Improving a nanobody against the citrate lyase acyl carrier protein

An arginine, with its long aliphatic stem and positively charged tip, stood among the strands of the binding site on this bacterial target, the acyl carrier protein of citrate lyase. The binder was a 123-residue nanobody, numbered here sequentially rather than by an antibody scheme. All structures and outcomes were computed from predicted models of the interface, and none was measured.

Target sequence: MEIIKDALAGTLESSDVMVRIGPCDEPGIHLELESLVKQQFGNAIERVARETLAKLGVERAHVVIDDKGALECVLRARVQAAVMRAAEQTEIQWGAI

Starting nanobody: QVQLQESGGGLVQAGGSLRLSCTTSGLTLSRSFLSWFRQAPGEEREFVGAISGSDGYTDYADSVKGRFTISRDNAKNTFYLQMNSLKTEDTAVYYCAAESRGRSSSSRWTYYWGQGTQVTVSS

Backbone model:
């Protein structure tokens, strides 16, 4: 999917994650991560986010993730919701998750 | 220079309503993520809600859903927090924030913060 507008999903409440995404003219995923558990789990959080973006076919975007201890399933859901809105997509692509 | 200034704070009775404004300069709101936070004495600053300046999509903390509404007026470089059905636990200093990113290779998103406005909800 192509990222054509700015979008957000999620909140900064405990056990949630806020995902922000926007268009990028440069190739690749330009990701910034803040997390309460960044030193211990930052690589895993980033990997899950990048895997989810790749499965959704996102090849270029700016992404900001603020994690407040979300479960992996919540992170995937927020990334997907942000992507769907930023690409103006209304249907989930089966098998991409 | 980016500046954010809150206004509209004050004293209000429980069950009442109050509208906060955040006037911005040095930003293009339609290309920004816009947020409200609050901080009660002795507590950490907590998220209240956010609006995407591009399309007006909103997300809220569970404690304020259904009572608070964020909106923006991109032409006036201003966004708002409408607070209804106020409770004494809503008493806090309210901060507006905006997130934008420079064109540098660092690619960092930066929050710009207002100075805060006091909201006091009396019983």
């Amino acid at each position: 999917m192509e990222i054509i507008k700015d979008a957000l999903a999620g909140t900064l409440e405990s056990s949630d994650v806020m995902v922000r995404i926007g268009p990028c003219d440069e190739p690749g995923i330009h990701l910034e991560l803040e997390s309460l558990v960044k030193q211990q789990f930052g690589n895993a959080i980033e990997r899950v986010a990048r895997e989810t973006l790749a499965k959704l076919g996102v090849e270029r975007a700016h992404v900001v993730i603020d994690d407040k201890g979300a479960l992996e399933c919540v992170l995937r859901a927020r990334v997907q919701a942000a992507v769907m809105r930023a690409a103006e997509q209304t249907e989930i692509q089966w098998g991409a998750i | 220079q980016v500046q954010l200034q809150e206004s509209g704070g004050g004293l209000v009775q429980a069950g009442g309503s109050l509208r906060l404004s955040c006037t911005t300069s040095g930003l293009t709101l339609s290309r920004s993520f816009l947020s409200w936070f609050r901080q009660a004495p002795g507590e950490e600053r907590e998220f209240v809600g956010a609006i995407s300046g591009s399309d007006g999509y909103t997300d809220y903390a569970d404690s304020v859903k259904g009572r608070f509404t964020i909106s923006r007026d991109n032409a006036k470089n201003t966004f708002y927090l409408q607070m209804n059905s106020l409770k004494t636990e809503d008493t806090a200093v309210y901060y507006c924030a905006a997130e934008s990113r420079g064109r540098s290779s660092s690619s960092r998103w930066t929050y710009y913060w207002g100075q805060g406005t006091q909201v006091t909800v009396s019983s």

That arginine was the target's Arg20, and in the starting model the nanobody's Phe33 and Glu99 both lay against it. CDR2 ran along the target from Lys5 to Gly10, framework residues covered Thr11, Leu12, Glu13 and Met18, and CDR3 reached Glu32, His62 and Val64. Each variant was made from the best design so far, called the current lead, and compared with it. All mutations were in the nanobody.

Variant 1. E99L replaced a CDR3 glutamate that lay against the target's Arg20 and formed a salt bridge with it. The predicted outcome for engagement of the target was an improvement. Leu99 kept the contact with Arg20 and added the target's Val64, while the nanobody's Tyr111 now leaned on Arg20 and hydrogen bonded to the target's Asp66. A nonpolar side chain probably suited the valine and the arginine's stem well enough to outweigh the lost charge pair. This variant became the current lead.

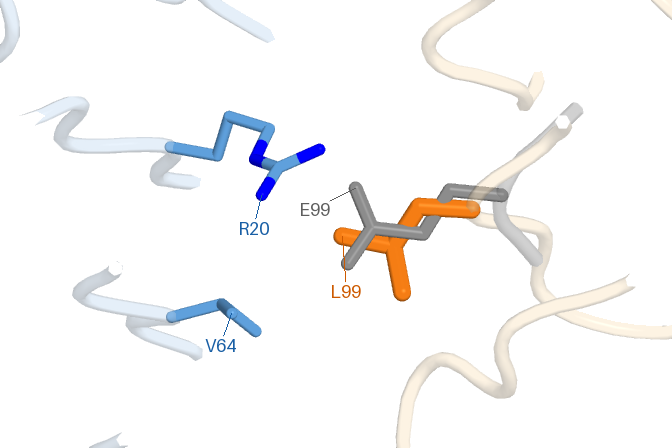
E99L beside the target's Arg20 and Val64, with the old side chain in gray, the new one in orange and target residues in blue. Only one of the repeated predictions is pictured each time, with dashes for its possible hydrogen bonds; a bond that most other predictions lack is treated as absent in the text.

Variant 2. Consider L29F with Y111N. Leu29 in CDR1 had no lasting contact with the target, whereas Tyr111 in CDR3 rested on the target's Arg20 and hydrogen bonded to both Arg20 and Asp66. Relative to the current lead, predicted affinity was about the same. Neither Phe29 nor Asn111 engaged the target consistently, which suggested that the tyrosine's contacts were dispensable, although the two mutations could have offset each other. Neither was kept.

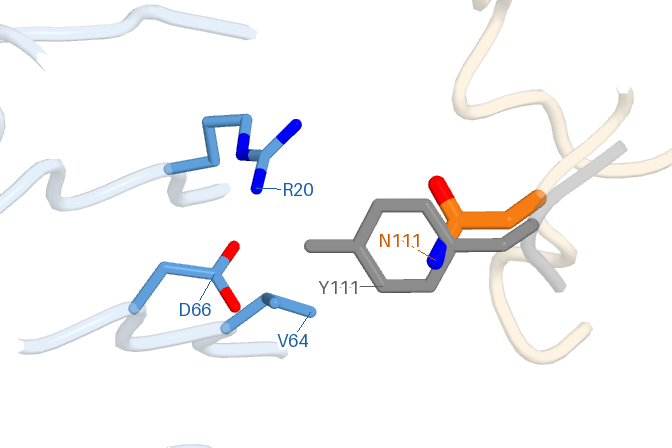
Y111N with the target's Arg20, Val64 and Asp66.

Variant 3. S52W enlarged a CDR2 serine that sat against the target's Leu8, and R108Y replaced a CDR3 arginine paired with the target's Glu32. Under these mutations, predicted binding was far worse, and the complex could not be modelled reliably. Tryptophan may have been too large for the space beside Leu8, and tyrosine could not supply the salt bridge. Either could have been responsible, and both were dropped.

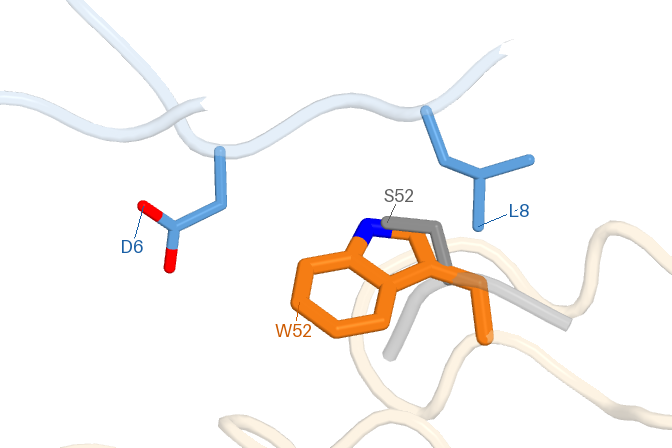
S52W with the target's Asp6 and Leu8.

Variant 4. L29F, at the CDR1 position with no stable target contact, was combined with S105P, which replaced a CDR3 serine hydrogen bonded to the target's Asp25. The computed outcome for engagement was a loss. Phe29 again made no lasting contact, Pro105 only grazed the target's Pro23, Cys24, Asp25 and His62, and the nanobody's Tyr111 no longer rested on Arg20. Proline restricts the backbone and may have reshaped CDR3, making it the likelier cause, though it was not tested alone. The current lead stayed.

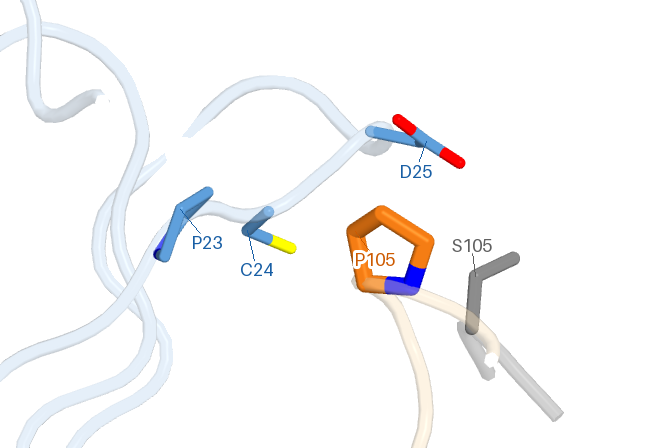
S105P with the target's Pro23, Cys24 and Asp25.

Variant 5. Consider S54P, at a CDR2 serine that hydrogen bonded to the backbone of the target's Asp6. Predicted affinity fell sharply, and no dependable binding arrangement emerged. Proline has neither a hydroxyl nor a backbone NH to donate, and its ring may also have distorted the CDR2 turn. Ser54 was retained.

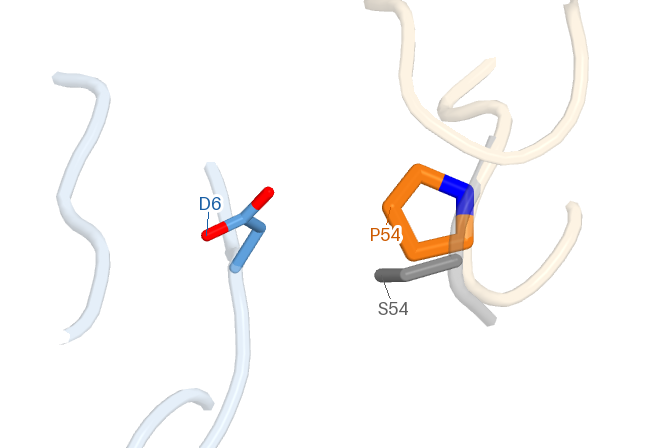
S54P with the target's Asp6.

Variant 6. Y57R replaced a CDR2 tyrosine that lay against the target's Leu8 and its helix residue Arg85. Under this mutation, modelled binding was much worse, and the nanobody's placement became uncertain. An aromatic ring can cover a leucine and sit comfortably beside an arginine. The new arginine probably lost that fit while bringing a second positive charge close to Arg85. Tyr57 stayed.

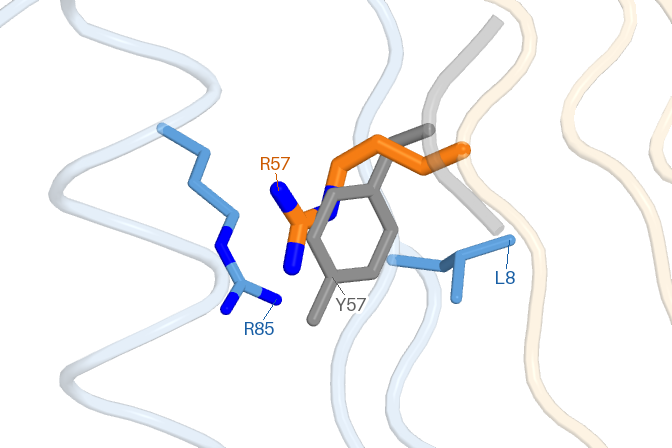
Y57R with the target's Leu8 and Arg85.

Variant 7. S107Y enlarged a CDR3 serine that only brushed the target's His62. Predicted engagement showed essentially no change. Tyr107 reached the target's Cys24 and Glu26, hydrogen bonded to Glu26, and used its backbone to bond to His62, while the nanobody's Tyr111 lost its packing against Arg20. Contacts gained at the edge of the site may have been worth little, or may have been offset by the rearrangement. The mutation was not carried forward.

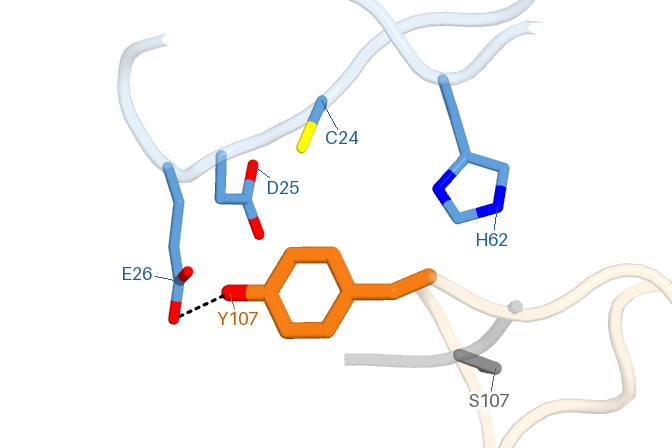
S107Y with the target's Cys24, Asp25, Glu26 and His62.

Variant 8. Consider F33H with Y57N. Phe33 in CDR1 nestled among the target's Asp6, Ala7, Leu8 and Arg20, and Tyr57 covered Leu8 and Arg85. Predicted affinity was greatly lowered, with no trustworthy model of the complex. Both replacements were smaller and more polar, so together they probably stripped much of the nonpolar cover from Leu8. Their separate effects were unknown, and neither was kept.

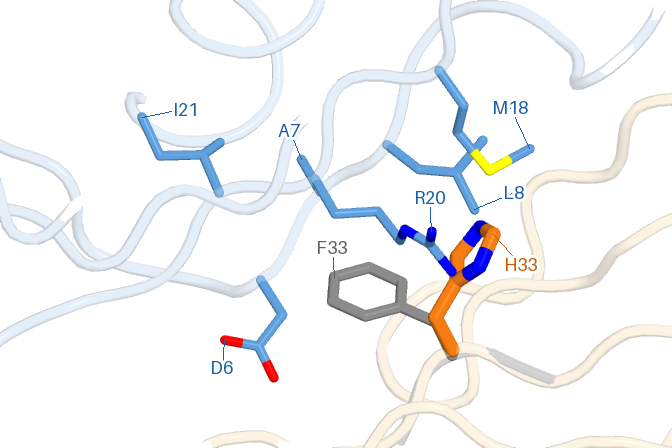
F33H, with the variant laid onto the current lead's pose, beside the target's Asp6, Ala7, Leu8, Met18, Arg20 and Ile21.

Variant 9. W109R and Y111S changed two CDR3 aromatics. Trp109 lay against the target's Asp6, His62 and Val64, and Tyr111 engaged Arg20 and Asp66. Under this pair, computed binding was far worse, and the nanobody had no well-defined position. Because Tyr111 had been replaced without evident cost in variant 2, suspicion fell mainly on W109R, which exchanged a broad ring for a positive charge near the target's Arg20. That remained an inference, and both mutations were discarded.

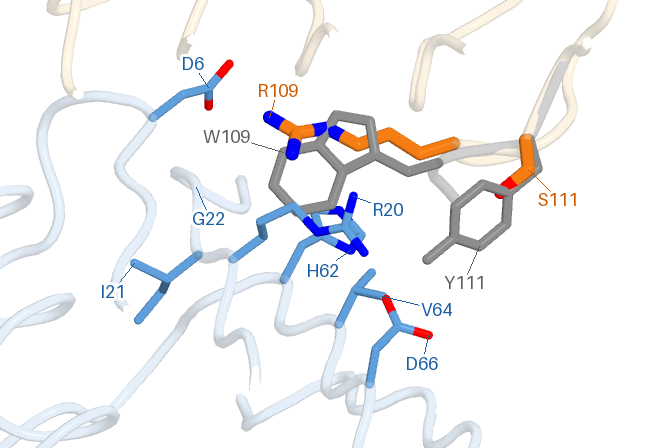
W109R and Y111S, with the variant laid onto the current lead's pose, beside the target's Asp6, Arg20, Ile21, Gly22, His62, Val64 and Asp66.

Variant 10. R31Y replaced a CDR1 arginine that only skimmed the target's Asp6, and D59Q replaced a CDR2 aspartate resting on the target's Thr11. The predicted outcome for engagement was an improvement. Tyr31 remained marginal to Asp6, but Gln59 spread across Leu8, Gly10 and Thr11. Elsewhere, the nanobody's Arg101 lost a hydrogen bond to the backbone of the target's Pro23, and Tyr111 stopped packing against Arg20. The longer, neutral glutamine plausibly suited this uncharged patch better than aspartate, but neither mutation was tested alone. Both joined E99L in the new current lead.

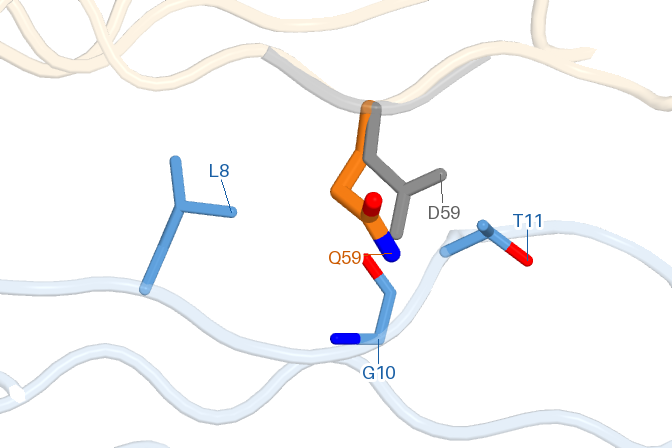
D59Q with the target's Leu8, Gly10 and Thr11.

Variant 11. Consider S52L with S54T, at the CDR2 serines that met the target's Leu8 and hydrogen bonded to its Asp6 backbone, respectively. Predicted affinity dropped steeply. Leu52 lay against Asp6 and Ala7 instead of Leu8, and Thr54 touched Asp6 without forming the hydrogen bond, even though it still had a hydroxyl. Added bulk at either position may have pushed this closely fitted loop out of alignment. Both serines were retained.

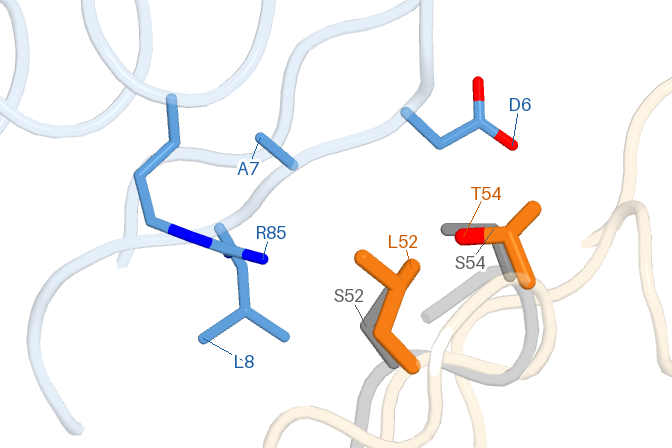
S52L and S54T with the target's Asp6, Ala7, Leu8 and Arg85.

Variant 12. F33M replaced the ring set among the target's Asp6, Ala7, Leu8 and Arg20, and S105E replaced the serine that touched its Pro23 and hydrogen bonded to Asp25. Under these mutations, predicted binding was much worse, and no reliable complex was obtained. Flexible methionine may have been a poor substitute for a flat ring, and glutamate may have been repelled by Asp25. The two explanations could not be separated, and the current lead stood.

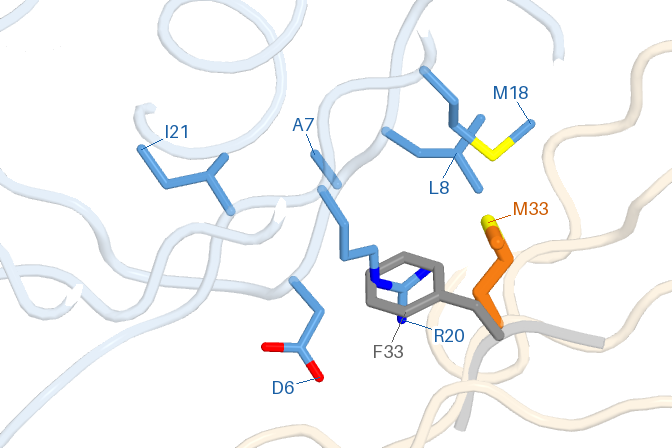
F33M with the target's Asp6, Ala7, Leu8, Met18, Arg20 and Ile21.

Variant 13. R101T shortened a CDR3 arginine that, in the current lead, formed a salt bridge with the target's Asp6. The computed outcome for engagement was a large loss, leaving the binding mode unresolved. Threonine has neither the reach nor the charge to replace that pairing, which may have helped hold CDR3 against the target. Arg101 was kept.

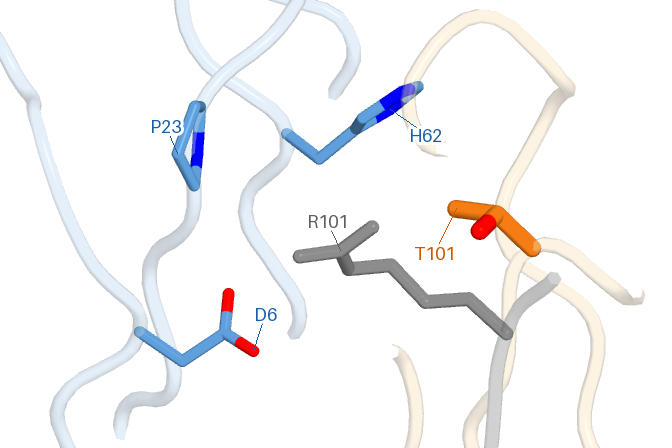
R101T with the target's Asp6, Pro23 and His62.

Variant 14. Consider S105M, at the serine that met the target's Pro23 and hydrogen bonded to Asp25. Predicted affinity was neither clearly raised nor lowered. Met105 kept the Pro23 contact and lost the bond to Asp25, while its backbone hydrogen bonded to the target's His62. The serine's hydrogen bond thus seemed replaceable, so any harm from proline or glutamate here more likely came from rigidity or charge. The mutation was not adopted.

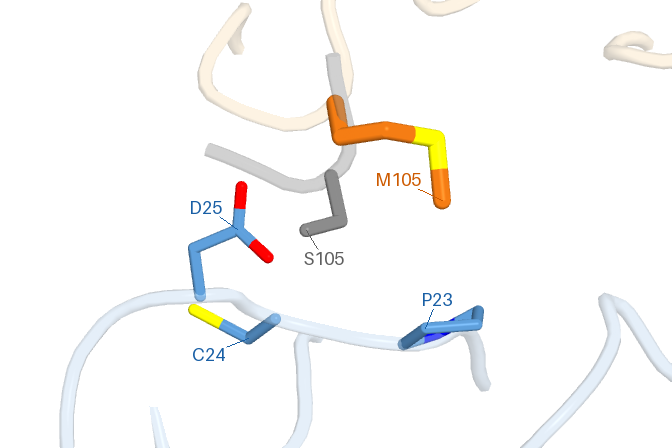
S105M with the target's Pro23, Cys24 and Asp25.

Variant 15. D55N neutralized a CDR2 aspartate that formed a salt bridge with the target's Lys5, and S107Y enlarged the serine lightly touching the target's His62. Under this combination, modelled binding was far worse, with no convincing placement of the nanobody. S107Y alone had made little difference to the previous lead, which pointed to the lost charge at position 55, although the background had since changed. Neither mutation was kept.

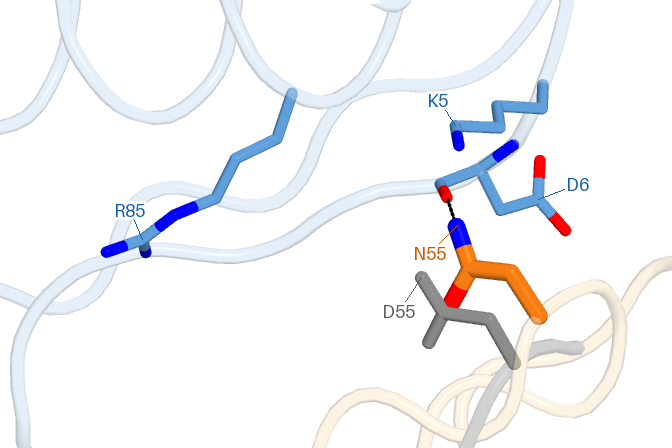
D55N with the target's Lys5, Asp6 and Arg85.

Variant 16. D55I replaced the aspartate paired with the target's Lys5, and Y57R replaced the tyrosine lying on its Leu8 and Arg85. The predicted outcome for engagement was a severe loss, and the complex could not be modelled with confidence. The pair removed a negative charge and added a positive one beside two basic target residues, which was probably unfavorable. Y57R alone had been very damaging on the previous lead, so this variant said little about D55I itself. Both were dropped.

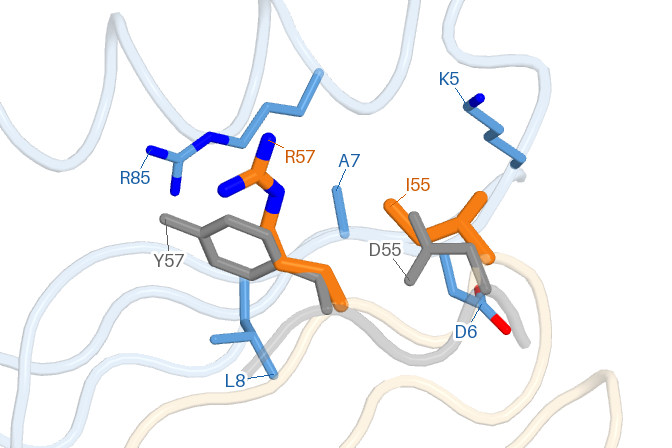
Y57R and D55I with the target's Lys5, Asp6, Ala7, Leu8 and Arg85.

The best design overall was variant 10, carrying R31Y, D59Q and E99L. Its interface was modelled with confidence, and it was predicted to bind far better than the starting nanobody.

Final nanobody: QVQLQESGGGLVQAGGSLRLSCTTSGLTLSYSFLSWFRQAPGEEREFVGAISGSDGYTQYADSVKGRFTISRDNAKNTFYLQMNSLKTEDTAVYYCAALSRGRSSSSRWTYYWGQGTQVTVSS

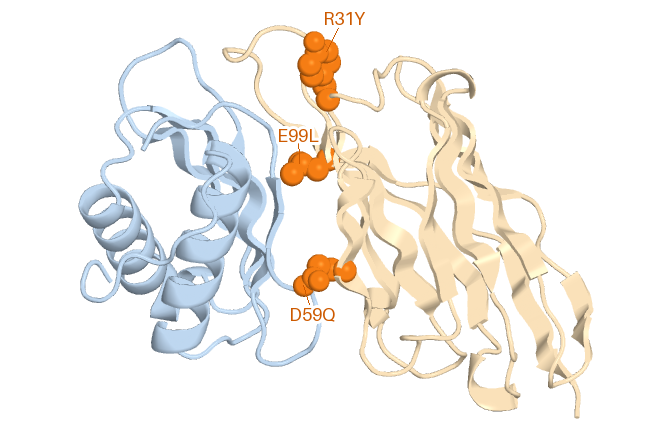
The whole final complex, with the target in pale blue, the nanobody in pale orange and the side chains that differ from the start as orange spheres.

The predictions favored a binder that covered the target's strands with nonpolar and aromatic side chains. Leucine was preferred to glutamate at nanobody position 99, against the target's Arg20 and Val64. The best design also kept Tyr57 across the target's Leu8 and Arg85, Phe33 between Leu8 and Arg20, and Trp109 over Arg20, Ile21, Gly22 and Val64, though evidence for the last two came only from paired mutations. Neutral Gln59, introduced together with Tyr31, fitted along the target's Leu8, Gly10 and Thr11. The framework's Phe37 and Phe47 covered the target's Leu12 but were never varied.

Around that surface, the predictions favored small serines at nanobody positions 52 and 54, a long positive side chain at 101 facing the target's Asp6 and, less directly, a negative one at 55 facing Lys5. Arg108 paired with the target's Glu32, but its contribution was not isolated. Positions 105, 107 and 111 tolerated some substitutions without a predicted gain. The models argued against bulk at 52 or 54, proline at 54 and probably 105, a positive charge near the target's Arg85, and the loss of the aromatic rings around its Leu8 and Arg20.